Researcher: The target is a bacterial cysteine-rich domain-containing protein, and the binder is a nanobody.

Target sequence: MKTKTKRVFIPGCSLSSYSPELVGKVIDYLQNKLPGTGAILKCCGKPTKALGQYDEFKKRYAGLQEEIDALGADEIIVACQSCYLTMSASSPDQKVISLWELMPKIGMPEGTVGKAKDSDITFGVHDSCSTRDREDIHAGIRWIIDQLGYNTEEPPHTKENTRCCGFGGMVVPANPDLAQQIMEKRTAEFETDYLVTYCAACRASMIKGGKKAVHILNLIFGDVWTTESDFPGLEGSVASWVNRYKTKKKIQEVLS

Starting nanobody: EVQLQESGGGLVQAGGSLRLSCAASGRTDDLAIMGWFRQAPGKEREFVAEIYLATGLTYYADSVKGRFTISRDNAKNTVYLQMNSLKPEDTAVYYCAAESYFSSRYDYWGQGTQVTVSS

Predicted complex (target, then binder):
Amino acid sequence: MKTKTKRVFIPGCSLSSYSPELVGKVIDYLQNKLPGTGAILKCCGKPTKALGQYDEFKKRYAGLQEEIDALGADEIIVACQSCYLTMSASSPDQKVISLWELMPKIGMPEGTVGKAKDSDITFGVHDSCSTRDREDIHAGIRWIIDQLGYNTEEPPHTKENTRCCGFGGMVVPANPDLAQQIMEKRTAEFETDYLVTYCAACRASMIKGGKKAVHILNLIFGDVWTTESDFPGLEGSVASWVNRYKTKKKIQEVLS
Amino acid sequence: EVQLQESGGGLVQAGGSLRLSCAASGRTDDLAIMGWFRQAPGKEREFVAEIYLATGLTYYADSVKGRFTISRDNAKNTVYLQMNSLKPEDTAVYYCAAESYFSSRYDYWGQGTQVTVSS
């Protein structure tokens, strides 16, 4: 008999490519707070859909839907707003919730409250443009950072008024010079050199725009960040493939 | 099924205080947020305050910030609204509401309790 799981975390391609370790830590966290939470390592197909390859998108998404159905899952947790939008539209029988609205409802990971109270960093908060209508995500992100104890800077264009990071709308492949200009214009809004993002693509864009950007999961899990910390750069294509494989293995290990 | 029972409403002079209570019963394990809404005659129901039951995170409508305080007692499955410095415009029926973890909206509502603030 196949084990049924009413709730699944779907990390998505971008986070899985960025950090298998963070995906594993999110799964552990969710299993502690919401026992019985499973995980599915499959892409929601957003890049294929955005390129106008609708038949290929439908094929990829059908495979994901089959896994959701096989587990009997009614509830889907995502960390990426693009995955939220794609899956909400493509899986109307499932309830999709963002990790960022969920965390205030279930609490911080053990031992993380106040851990960064003495950090010397001020993080500029970059809101993804796909979240403009999500006040709950904006509030959740700020609550998380505050609970950790980090100082923050808000840019002139924030929350519902945020500006694009330069990645969206497939601008990067269509017009790389325009994408770079948008990235640099966005990063110039911040006085601090250190940015926090909650989208792996936005993290990459802010680094390309000249800032030391991290994903909020890096703040939540692991050591406290300071101005002396070694901020990671961008992943290469080989590392991304290796990370997707490690994420698959990590999910298998955590769920076994 | 969750049932919500409000109490503590009544008549009070402007500048006075009241404390509303809302006790939740039934299947309360999945509740994530409890809150208060109010509706004056002829007006739309409006948000007043809410509290996240697991974390204690609170939000308030601008019209009540600094005057109202929401709190919880998880052992009693009860939330409270302490209303200080009451004004005649606070006169309304106050409704308790609750939201489950995976709901995008308040699923459960109480019957309401009348608050009347006289000048």

Where is the site?

Modeller: It spans the target's helical residues E101, L102, P104, K105, I106, A139 and W143, strand residues R7, E75, I77, K95 and I97, and loop residues L34, G107 and R134. Numbering is sequential along each chain, not by an antibody scheme. All structures and effects on binding here come from computation, not measurement.

Researcher: Each mutant is compared with the baseline, the best design so far. What does Y52W do in the nanobody's CDR2?

Modeller: Computed binding goes down sharply. Y52 rests against target P104 and K105, whereas the mutant has no reliable pose. The larger indole may not fit there.

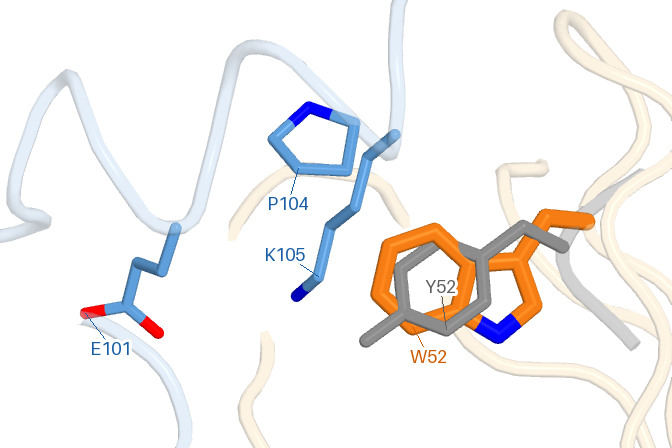
Y52W beside target E101, P104 and K105, with the old side chain gray, the new one orange and target residues blue. Only one of the repeated predictions is pictured each time, with dashes for its possible hydrogen bonds; the description keeps to bonds found in a majority of the models.

Researcher: And T55Y and L57V in CDR2, with S103Y in CDR3?

Modeller: The combination is predicted to be strongly deleterious. Binder T55 hydrogen-bonds to the backbone of target P104 and, like binder L57, lies against target W143; binder S103 only grazes target K105. The mutant's placement is uncertain, and no single substitution can be blamed.

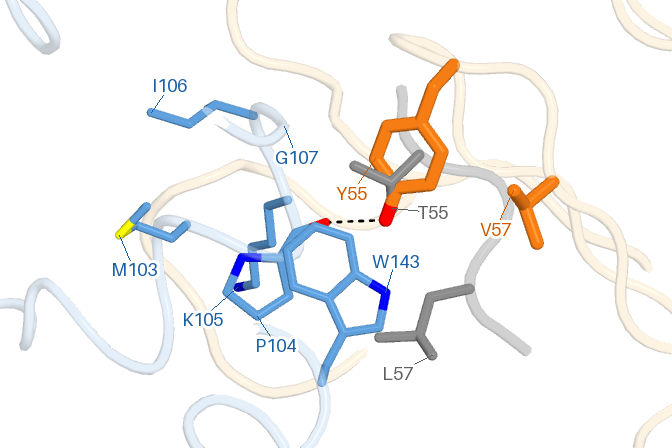
T55Y and L57V near target P104, K105 and W143.

Researcher: What about A32S in CDR1, with Y101F and F102W in CDR3?

Modeller: Computed binding falls a long way, leaving no dependable pose. In the baseline, binder A32 touches target K105. Binder Y101 makes a backbone hydrogen bond to that lysine and leans on both it and target I106, while binder F102 nestles among target R7, L34, E75, I77 and I97.

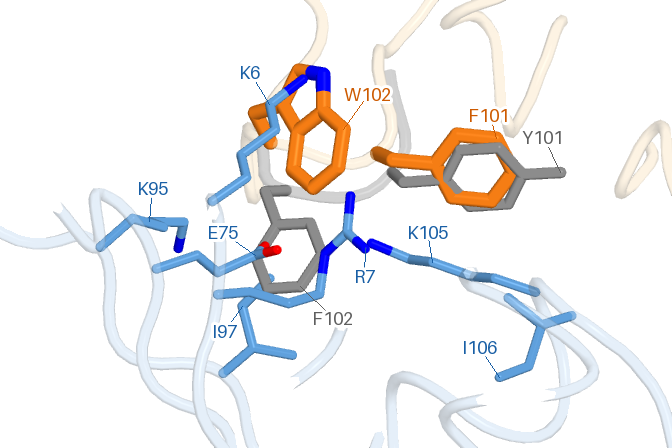
F102W and Y101F near target R7, E75, I97, K105 and I106.

Researcher: How does F102W fare alone?

Modeller: It is predicted to be highly deleterious, again without a trustworthy pose, so it could account for the previous loss by itself. Phenylalanine suits the target's nonpolar L34, I77 and I97, and tryptophan is probably too big for that pocket.

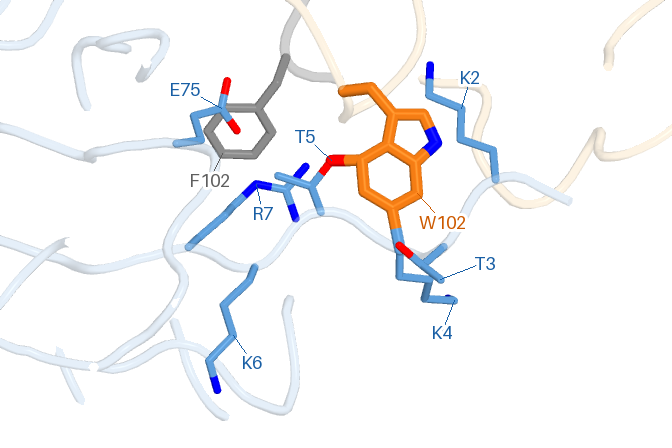
F102W with target K6, R7 and E75.

Researcher: What does Y52E do?

Modeller: Computed binding drops steeply, and the nanobody cannot be placed with confidence. Glutamate could in principle pair with target K105, but that apparently cannot replace a ring lying against the lysine and target P104.

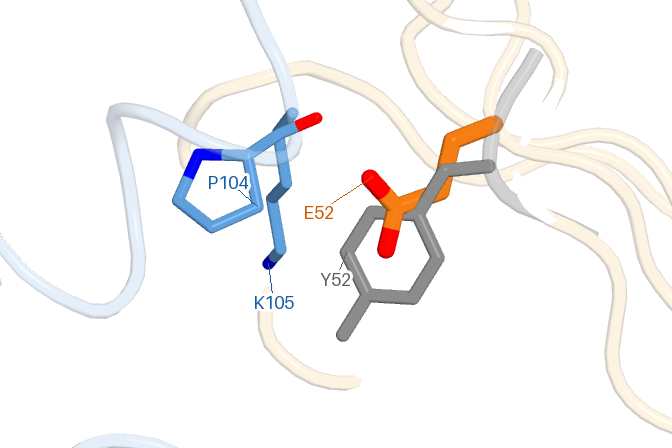
Y52E beside target P104 and K105.

Researcher: And T55Q?

Modeller: The prediction is strongly deleterious, with no settled pose. Glutamine can also hydrogen-bond, but it is long and flexible, and may fit poorly where compact threonine meets target P104 and W143.

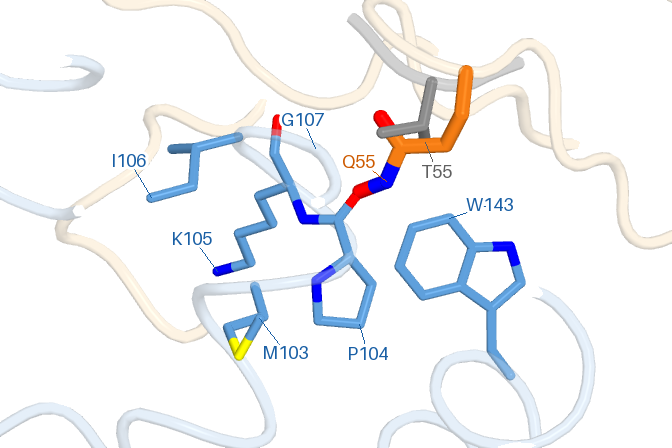
T55Q near target P104, G107 and W143.

Researcher: What about A32D, with A54L and L57F in CDR2?

Modeller: Computed binding goes far down. Small binder A32 and A54 lie by target K105, the latter hardly touching it, and binder L57 meets target W143. All three grow, so crowding is plausible, but the mutant has no reliable pose to show it.

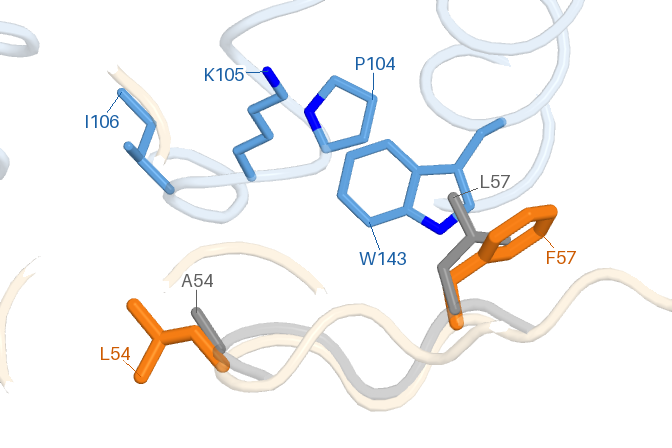
L57F and A54L, laid onto the baseline's pose, near target P104, K105, I106 and W143.

Researcher: And A54K, with S100L in CDR3?

Modeller: Computed binding goes up, making this the new baseline. Where alanine only brushed target K105, binder K54 rests on target I106, plausibly through its hydrocarbon stem. Binder L100 skims target K105 just as serine did, and binder S104, in CDR3, gains a hydrogen bond to target E101. Neither substitution can be credited separately.

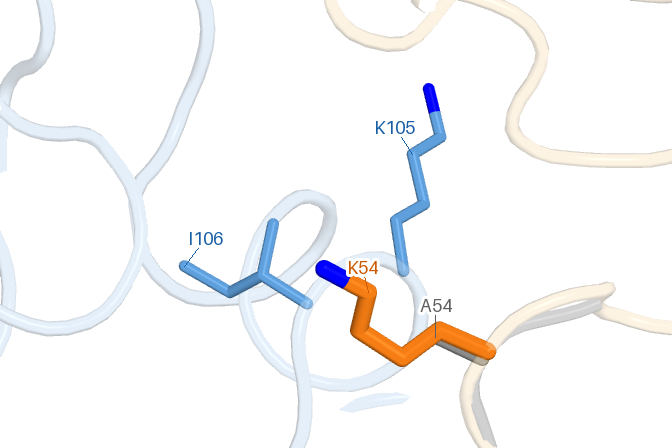
A54K beside target K105 and I106.

Researcher: What happens with Y52F and T55I?

Modeller: The pair is predicted to be deleterious. Binder F52 keeps tyrosine's contacts with target P104 and K105. Binder I55 touches target P104 and W143 but loses threonine's hydrogen bond. Either missing hydroxyl, or isoleucine's extra bulk, could be responsible.

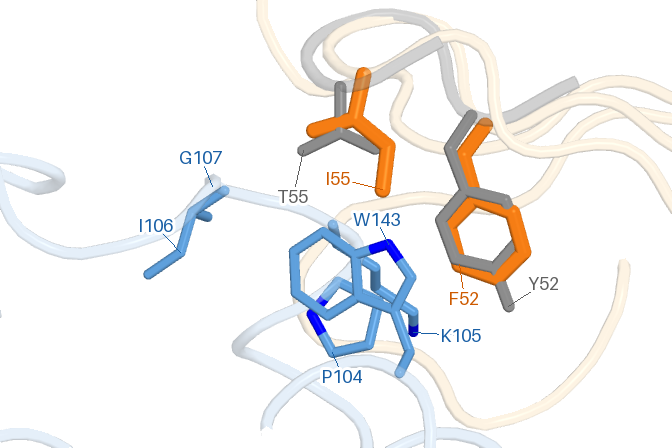
T55I and Y52F near target P104, K105 and W143.

Researcher: How about A32D with Y101E?

Modeller: Computed binding declines severely, and no credible pose remains. Both acids replace side chains that lie against target K105, with binder Y101 also covering target I106. Opposite charge seems a poor trade for nonpolar contact here, though the two effects cannot be separated.

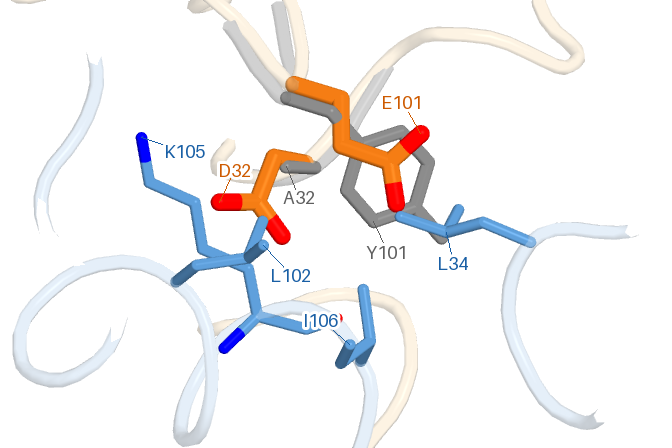
Y101E and A32D, laid onto the baseline's pose, near target L34, L102, K105 and I106.

Researcher: And Y52N with S104Y?

Modeller: Together they are predicted to be very deleterious, leaving the placement uncertain. The binder gives up both its ring against target P104 and K105 and the small serine that hydrogen-bonds to target E101. Either loss might suffice.

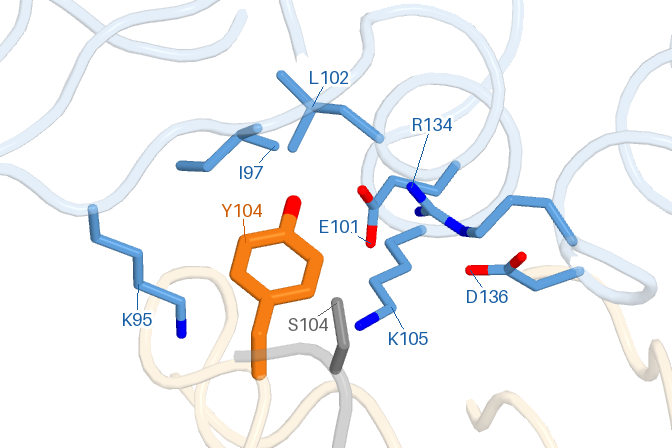
S104Y near target I97, E101, K105 and R134.

Researcher: What does Y52Q do?

Modeller: Computed binding goes down heavily, without a convincing pose. Glutamine is neutral, so charge alone is unlikely to explain glutamate's result. Taken with tryptophan's, this suggests that target P104 and K105 favor a ring of about tyrosine's size.

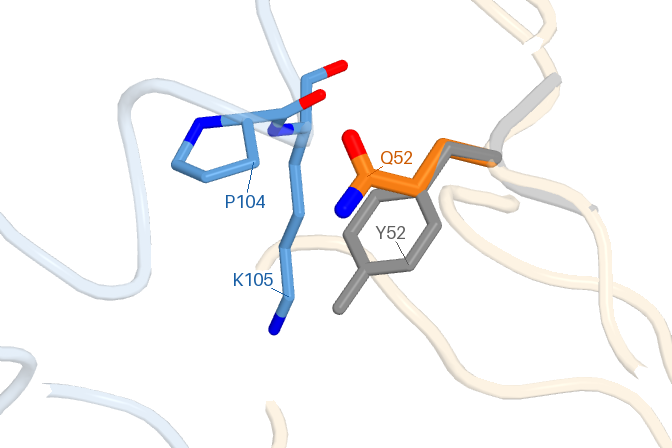
Y52Q, laid onto the baseline's pose, beside target P104 and K105.

Researcher: What about A32L, L57E and S104R?

Modeller: That set is predicted to be strongly deleterious, and its pose is unresolved. Leucine adds bulk by target K105, glutamate puts charge against target W143, and arginine replaces the serine bonded to target E101. Arginine could pair with that acid, but target R134 is also nearby. Which change matters is unknown.

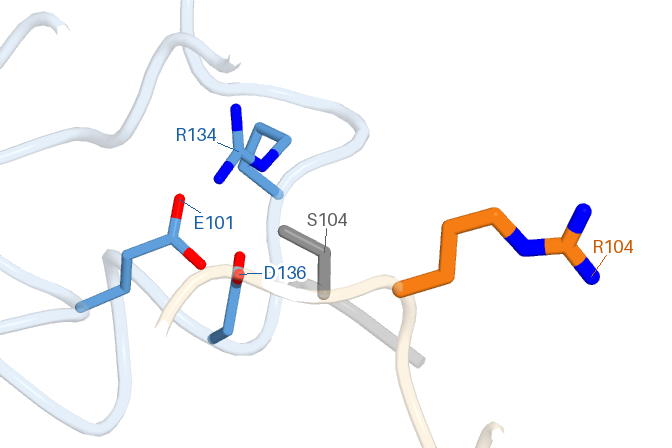
S104R, laid onto the baseline's pose, near target E101, R134 and D136.

Researcher: And E99I in CDR3?

Modeller: Computed binding goes down. Binder E99 forms a salt bridge with target K105, whereas isoleucine scarcely reaches it. Losing the charge pair is the likely cost.

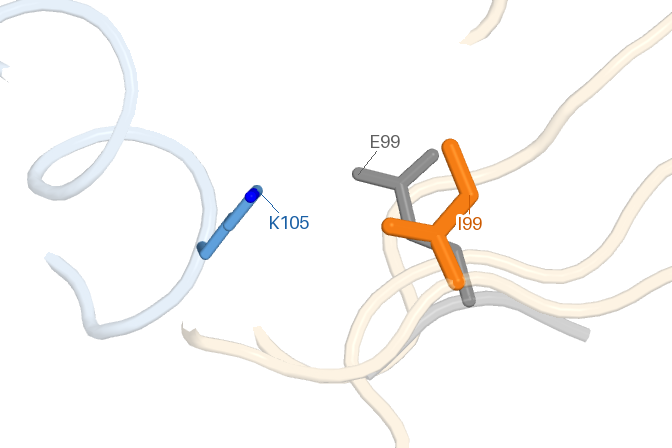
E99I beside target K105.

Researcher: What about E99I together with T55V and, in CDR1, L31I?

Modeller: This mutant is predicted to be beneficial, and all three substitutions join the baseline. The salt bridge is again lost. Binder V55 stays against target W143 without threonine's hydrogen bond, and binder position 31 has no lasting target contact before or after. Since E99I alone lowers computed binding, the gain presumably involves one or both of the others. Valine keeps threonine's shape and may suit the tryptophan better, but the contacts don't explain the improvement.

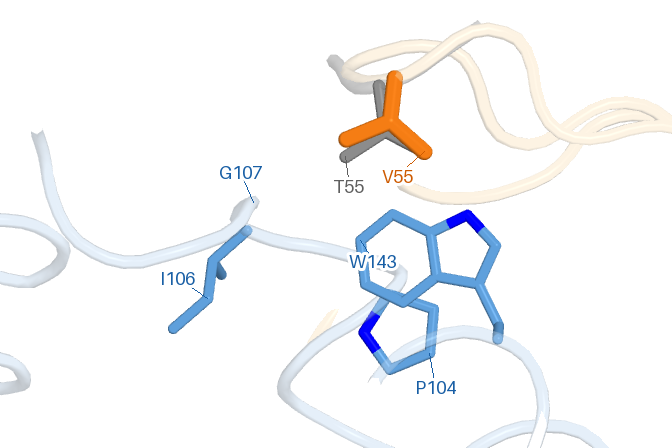
T55V near target P104, G107 and W143.

Researcher: How do Y101N and S104L fare?

Modeller: Computed binding falls sharply, with no dependable pose. Asparagine offers little nonpolar surface to target K105 and I106, and leucine cannot make serine's hydrogen bond to target E101. Either could contribute.

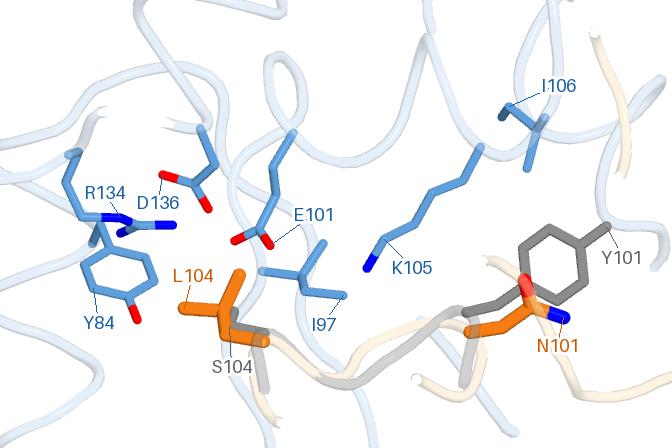
S104L and Y101N, laid onto the baseline's pose, near target E101, K105, I106 and R134.

Researcher: And Y101I?

Modeller: Computed binding goes up, and the substitution is kept. Binder I101 retains the backbone hydrogen bond to target K105, which needs no particular side chain. Tyrosine's packing against target K105 and I106 disappears, as does the contact of binder Y59, in CDR2, with target A139. The ring is evidently dispensable, but these losses don't account for the gain.

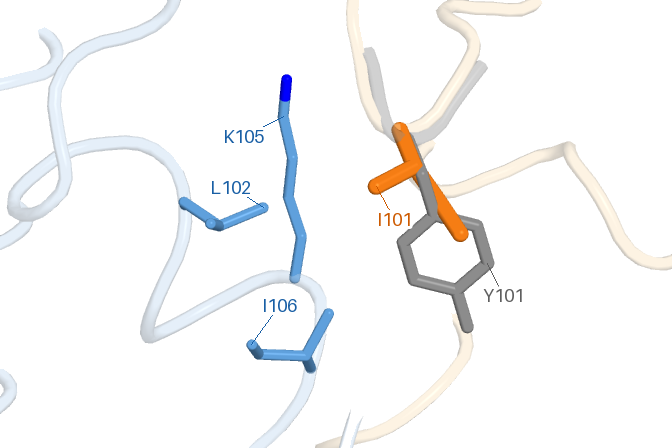
Y101I near target L102, K105 and I106.

Researcher: Which design is best overall?

Modeller: That one, carrying L31I, A54K, T55V, E99I, S100L and Y101I. Its computed binding is far above the starting nanobody's, and its interface is confidently predicted.

Final sequence: EVQLQESGGGLVQAGGSLRLSCAASGRTDDIAIMGWFRQAPGKEREFVAEIYLKVGLTYYADSVKGRFTISRDNAKNTVYLQMNSLKPEDTAVYYCAAILIFSSRYDYWGQGTQVTVSS

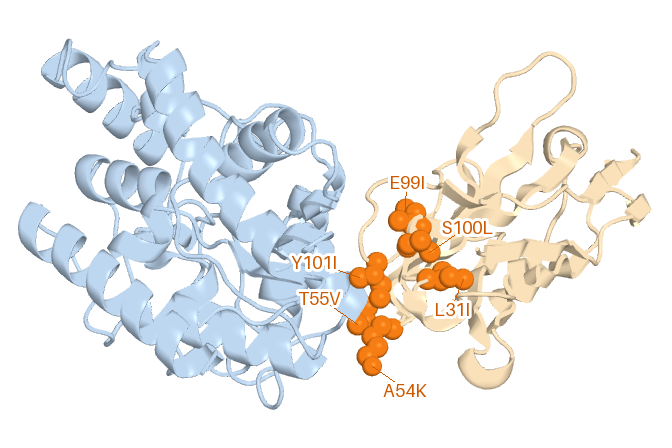
The whole final complex, with the target pale blue, the binder pale orange and side chains that differ from the start as orange spheres.

Researcher: So what does this target want from a binder?

Modeller: The predictions favor surrounding target K105 with binder A32 and Y52 and backbone hydrogen bonds from binder I101 and S103. They favor tyrosine at binder position 52, and phenylalanine at 102 for the pocket around target L34, I77 and I97. Compact V55 and L57 on the binder suit target W143, binder K54 reaches target I106, and binder S104 bonds to target E101, though those preferences rest mostly on combined substitutions. The salt bridge from binder position 99 appears useful but not essential.

They disfavor tryptophan at binder positions 52 and 102, glutamate or glutamine at 52, and glutamine at 55. More tentatively, since these appear only in combinations, they argue against larger side chains at 32 and 104, and against glutamate or asparagine at 101.